Scientist: The target is a SUI1 domain-containing protein from a Thermoplasmata archaeon.

Target sequence: MSPDEFDEILSALDRETARIRVRAEPRRYNKPATVISGFPPGVDLAETTRALKNRLATGGSVVDGEVYLQGDHRARIREELARLGFDPETIEISDAALPKRGRRG

Starting nanobody, numbered sequentially along the chain: QVQLVESGGGLVQAGDSLRLSCAASGLTDDIPVMGWFRQAPGREREFVASIGRVGRTGYGTDSVKGRFAISRDNAKNTMYLQMNSLKPEDTAVYYCAAIEYEDGRWTLDYWGQGTQVTVSS

Colleague: Every structure and binding effect we discuss is computed, not measured.

Scientist: Does S50V/R53Q in the binder's CDR2 damage the interface?

Colleague: Yes, binding likely suffers badly. Ser50 hydrogen-bonds to the backbone of target Ile9, and Arg53 forms a salt bridge with target Glu47. Valine lacks the hydroxyl and glutamine the charge. Either loss could matter, but the variant has no reliable pose to inspect.

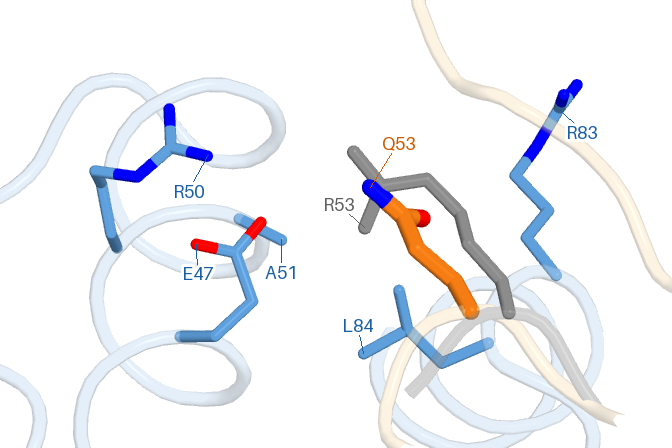
R53Q near target Glu47, Arg50 and Leu84, with the old side chain gray, the new one orange and target residues blue. Here and below, any dashes link polar atoms that lie close in one sampled model; a bond that most other predictions lack is treated as absent in the text.

Scientist: Does M34Y/G52Y leave binding better or worse than the starting design?

Colleague: Far worse, by prediction. Met34 in CDR1 only grazes target Ile9, as Gly52 in CDR2 does target Leu13 and Leu84. Two bulky rings may not fit, though no trustworthy complex emerges to confirm that.

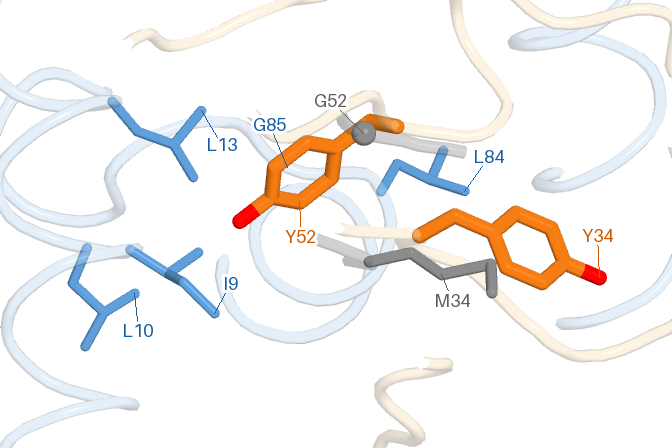
M34Y/G52Y beside target Ile9, Leu13 and Leu84.

Scientist: Does Y59R/G104F/W106D help or hurt?

Colleague: It is predicted to hurt greatly, leaving placement uncertain. Tyr59 in CDR2 makes a backbone hydrogen bond to target Arg15, while Gly104 in CDR3 has no steady contact. Nearby Trp106 rests on target Phe6, Leu10 and Pro88, a nonpolar patch that probably suits charged aspartate poorly.

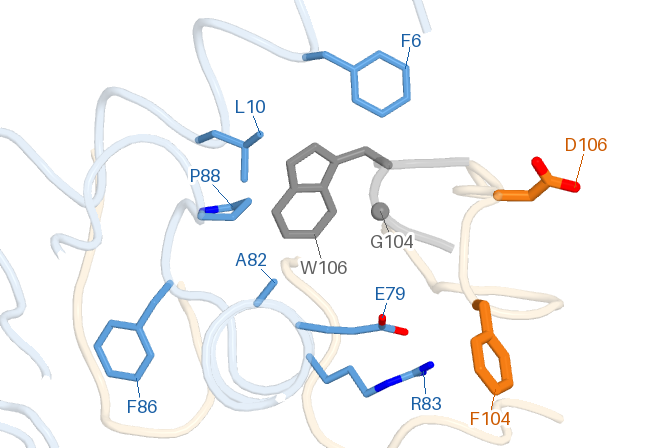
G104F/W106D laid onto the earlier pose, near target Phe6, Leu10 and Pro88.

Scientist: Would G52N/W106Y harm the interface?

Colleague: No, it likely benefits binding. Asn52 turns glycine's glancing contact into packing and hydrogen bonds with the backbone of target Leu84 and Gly85. Tyr106 keeps tryptophan's nonpolar partners and adds hydrogen bonds to the backbone of target Ala82 and Phe86. Both plausibly help by satisfying exposed backbone groups around a helix end. This becomes the current lead.

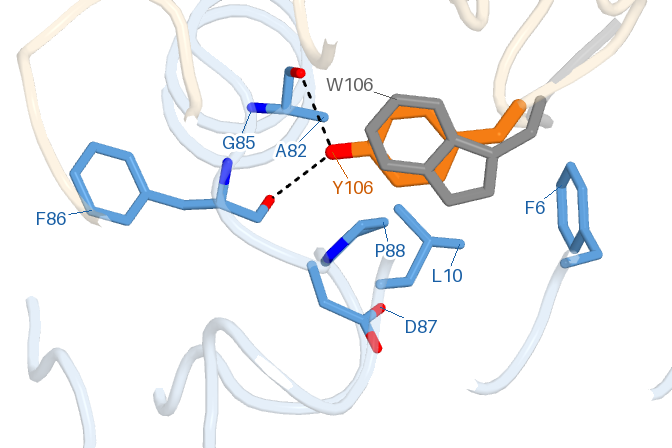
W106Y among target Phe6, Leu10, Ala82, Phe86 and Pro88.

Scientist: Is G58P/Y59N in CDR2 better or worse than the current lead?

Colleague: Worse, in the prediction. Pro58 packs against target Ser11 and Ala12, where glycine hardly makes contact, but Asn59 loses the hydrogen bond to target Arg15. Since that bond uses the binder's backbone, I suspect the segment shifts.

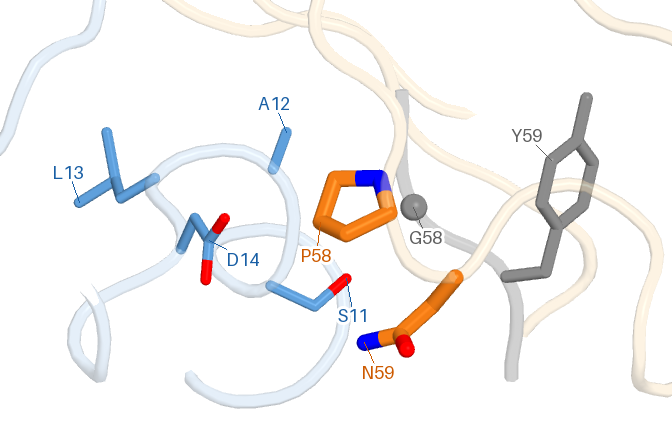
G58P/Y59N beside target Ser11 and Ala12.

Scientist: Does P32L/T57F/G58F help or hurt?

Colleague: It likely hurts a great deal. Pro32 in CDR1 leans on target Arg83, while Thr57 and Gly58 skim target Ala12 and Leu13. Larger side chains could crowd the target or reshape the loops, but no dependable pose is found.

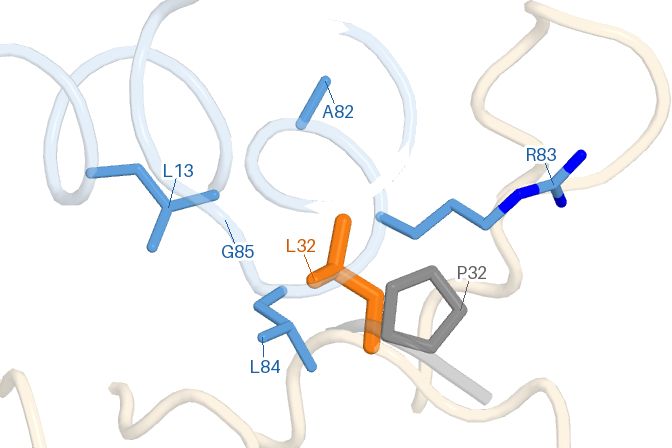
P32L near target Arg83 and Leu84.

Scientist: Does N52A/I99A/E100R damage the interface?

Colleague: Yes, predicted binding suffers severely. Ala52 cannot make asparagine's hydrogen bonds to target Leu84 and Gly85. In CDR3, Ile99 covers target Met1, Phe6, Ile9 and Leu10, whereas alanine just brushes Phe6. Binder position 100 makes no steady contact either way, so the two truncations are the likelier causes.

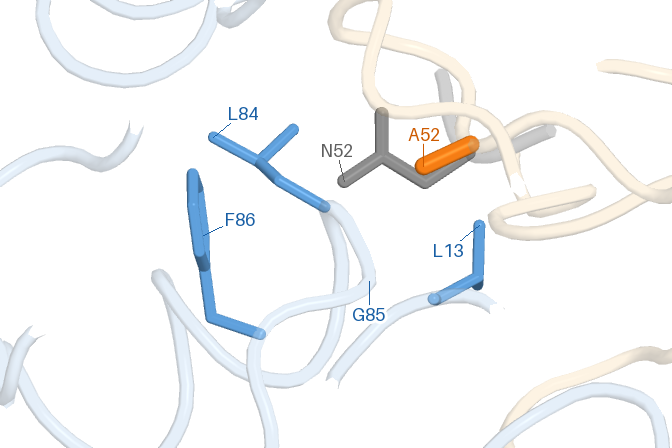
N52A beside target Leu13, Leu84 and Gly85.

Scientist: Is binding better or worse with G55D/Y101F/Y106F?

Colleague: It is expected to be much worse, with no convincing pose. Gly55 in CDR2 grazes target Gly42, and Tyr101 in CDR3 lies against target Glu79, Ala82 and Arg83. Phenylalanine keeps both rings but drops their hydroxyls, including the one Tyr106 offers the target backbone. That may matter, as may adding a charge near this acidic target.

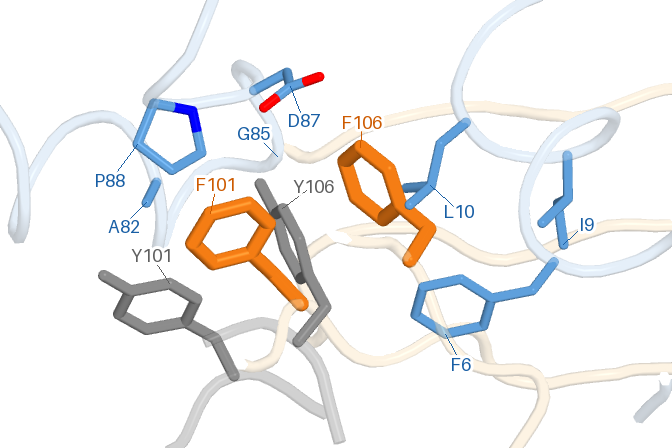
Y101F/Y106F laid onto the earlier pose, near target Phe6, Ala82 and Pro88.

Scientist: What about V33W/R56K/Y106V: help or hurt?

Colleague: It hurts heavily in the model, and the pose is unresolved. Val33 in CDR1 nestles against target Ile9, Leu10 and Leu13, where tryptophan may be too large. Lysine keeps the charge that Arg56 in CDR2 pairs with target Glu16, but valine removes both the ring and hydroxyl of Tyr106.

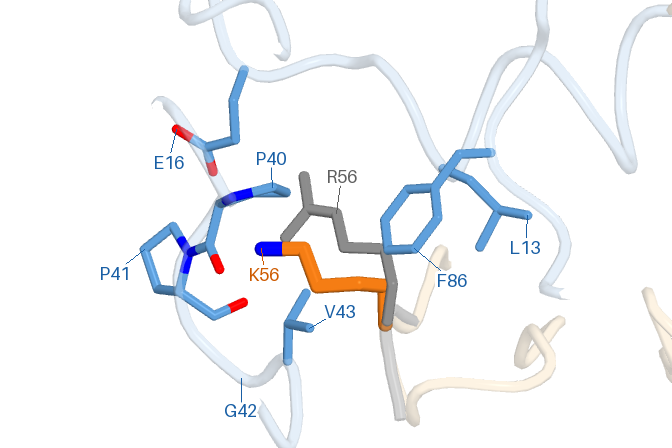
R56K laid onto the earlier pose, near target Leu13, Glu16 and Pro40.

Scientist: Does S50V/N52S weaken the interface?

Colleague: Yes, binding likely drops sharply. Val50 packs on target Ile9 and Leu13 but loses serine's hydrogen bond. Ser52 seems too short for asparagine's bonds to the backbone of target Leu84 and Gly85. Salt bridges gained elsewhere apparently do not compensate.

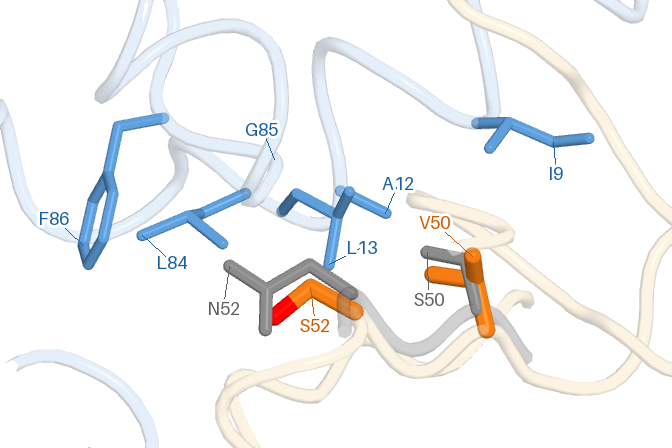
S50V/N52S beside target Ile9, Leu13, Leu84 and Gly85.

Scientist: Does T57S leave binding better or worse than the current lead?

Colleague: Better, as predicted, so it is carried forward. Removing this methyl group leaves the same faint contact with target Ala12 and Leu13. Neighboring Arg56 trades its salt bridge with target Glu16 for a hydrogen bond to the backbone of target Arg15. The contacts don't clearly explain the gain.

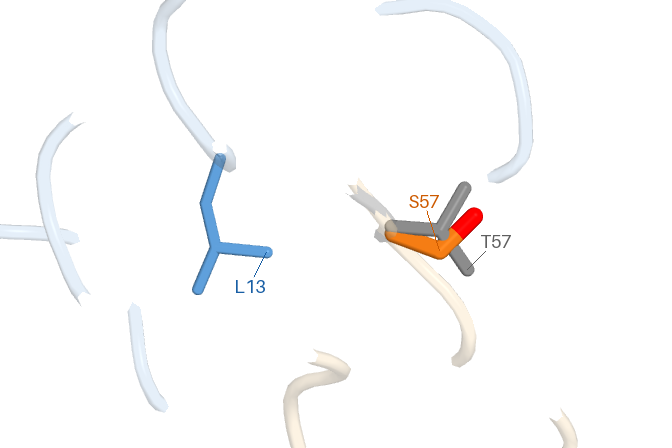
T57S near target Leu13.

Scientist: Does V33I/I99A help or hurt?

Colleague: The prediction is that it hurts substantially. Ile33 keeps valine's contacts with target Ile9 and Leu13 and adds Gly85. Ala99, however, retains only target Phe6, giving up Met1 and Ile9, and binder Asp109 loses its hydrogen bond to Met1. Lost packing at position 99 looks the likelier cause.

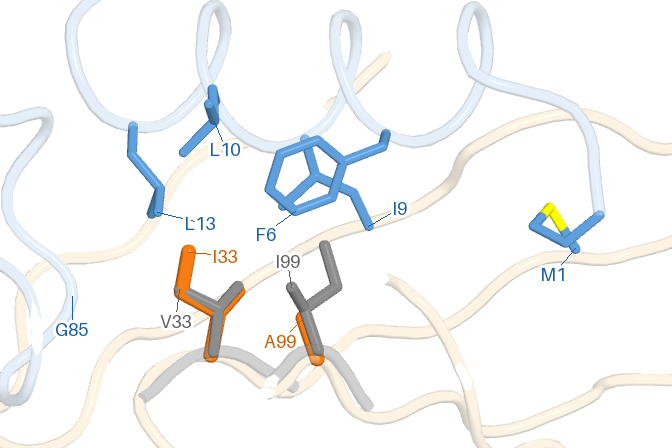
V33I/I99A among target Met1, Phe6, Ile9, Leu13 and Gly85.

Scientist: Would G58F on its own damage the interface?

Colleague: Yes, binding likely suffers. The ring reaches target Asp14, a poor partner for a nonpolar group, while binder Val33 loses its packing on target Ile9 and Leu13. Bulk here seems to disturb more useful contacts.

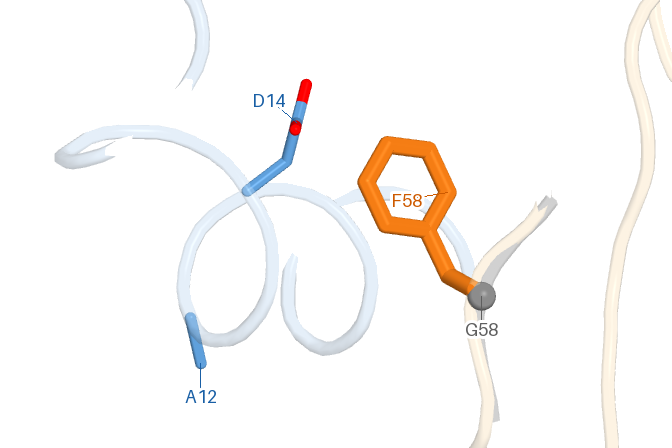
G58F beside target Ala12 and Asp14.

Scientist: Is Y101D/D109G in CDR3 better or worse?

Colleague: Predicted binding is far worse. Asp101 loses the ring's packing on target Glu79 and Ala82 and puts negative charge near an acidic residue. Gly109 gives up aspartate's backbone hydrogen bond to target Met1 and most of its contact with Met1 and Phe6. Either could contribute.

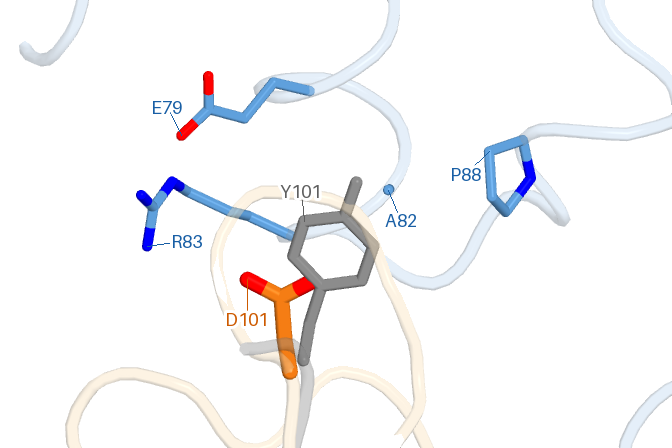
Y101D near target Glu79, Ala82 and Arg83.

Scientist: Does I99S/Y101S/T107S help or hurt?

Colleague: It likely hurts badly, and no binding position is well supported. Thr107 in CDR3 only brushes target Phe6, but Ile99 and Tyr101 pack against separate target helices. Small polar serines would probably leave both surfaces uncovered.

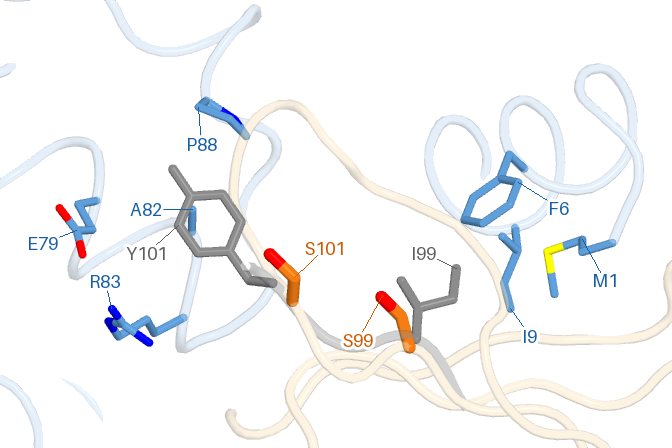
I99S/Y101S laid onto the earlier pose, near target Phe6, Ile9, Glu79 and Ala82.

Scientist: Does G58M/I99L/Y101I harm the interface?

Colleague: Yes, the predicted harm is large, with no reliable pose. Leucine branches differently from Ile99 against target Phe6 and Ile9, isoleucine lacks the flat ring of Tyr101, and methionine adds bulk near target Ala12. Being nonpolar may not be enough, though the three effects cannot be separated.

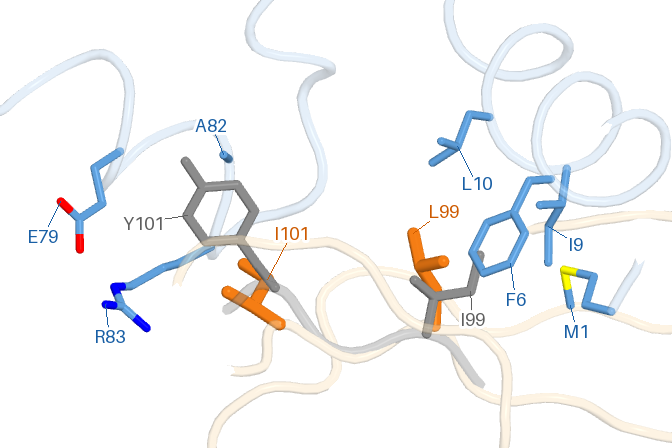
I99L/Y101I laid onto the earlier pose, near target Phe6, Ile9, Glu79 and Ala82.

Scientist: Is Y59R/D109N better or worse than the current lead?

Colleague: Much worse, by prediction. Arg59 loses the backbone hydrogen bond to target Arg15 and merely skims Ala12 and Glu16. Asn109 loses steady contact with target Met1 and Phe6. Binder Val33 and Ser50 also stop packing on target Ile9, suggesting a wider loosening.

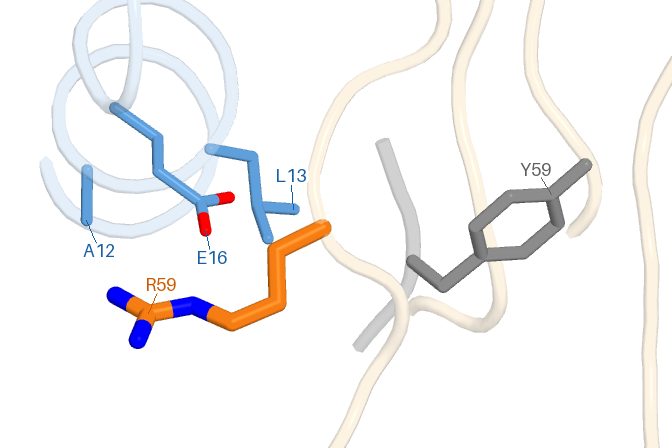
Y59R near target Ala12, Leu13 and Glu16.

Scientist: Does V33I/R56A/R105E help or hurt?

Colleague: It is predicted to help and becomes the current lead. Ile33 again adds target Gly85 to Ile9 and Leu13, while position 105 in CDR3 has no steady contact before or after. Ala56 surrenders arginine's hydrogen bonds to the backbone of target Leu13, Arg15 and Pro41, so those appear dispensable. Binder Ser50 gains packing on target Leu13, and Tyr106 on target Asp87. Improved packing may explain the gain, but no single change can take credit.

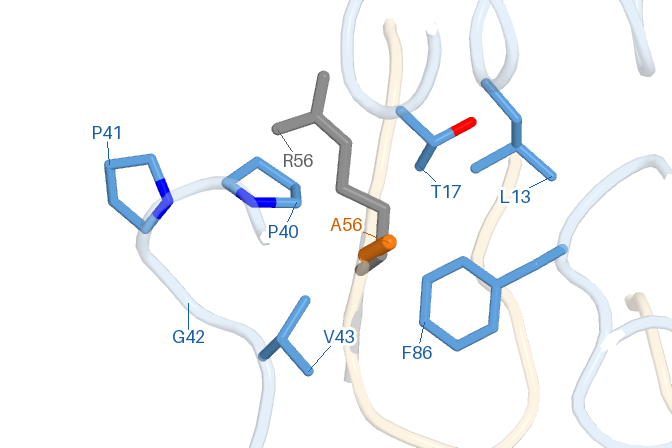
R56A near target Leu13, Pro40 and Pro41.

Scientist: Which design is best overall?

Colleague: That one, carrying V33I/G52N/R56A/T57S/R105E/W106Y. It is predicted to bind far better than the start, with a confidently modelled interface.

Final sequence: QVQLVESGGGLVQAGDSLRLSCAASGLTDDIPIMGWFRQAPGREREFVASINRVGASGYGTDSVKGRFAISRDNAKNTMYLQMNSLKPEDTAVYYCAAIEYEDGEYTLDYWGQGTQVTVSS

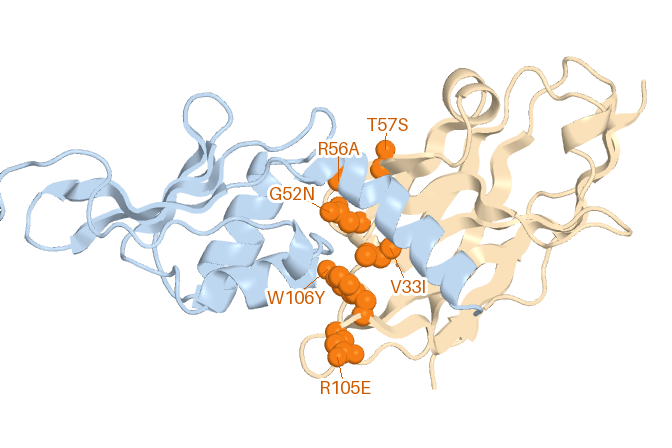
The final complex, with the target pale blue, the binder pale orange and side chains that differ from the start as orange spheres.

Scientist: What does this target want from a binder?

Colleague: The predictions favor nonpolar cover for the target helix bearing Phe6, Ile9, Leu10 and Leu13. The binder supplies it with branched Ile33 and Ile99, framework Phe37 and Phe47, and the ring of Tyr106. Framework Arg45 adds a salt bridge to target Glu5.

They also favor hydrogen bonds to the target's backbone: Ser50 to Ile9, Asn52 to Gly85, and Tyr106 to Ala82 and Phe86. Binder Arg53 and Val54 pair backbone to backbone with target Leu84 and Asp44, and Tyr101 provides a ring and a hydrogen bond at target Glu79. Small residues suit binder positions 56 to 58.

They disfavor bulk at 58, shrinking 99, losing the ring at 101 or 106, and giving up the hydrogen bonds at 50 and 52. Designs replacing Tyr59 or Asp109 also fare worse. Most of these changes come in combination, so the advice on any one position remains an inference.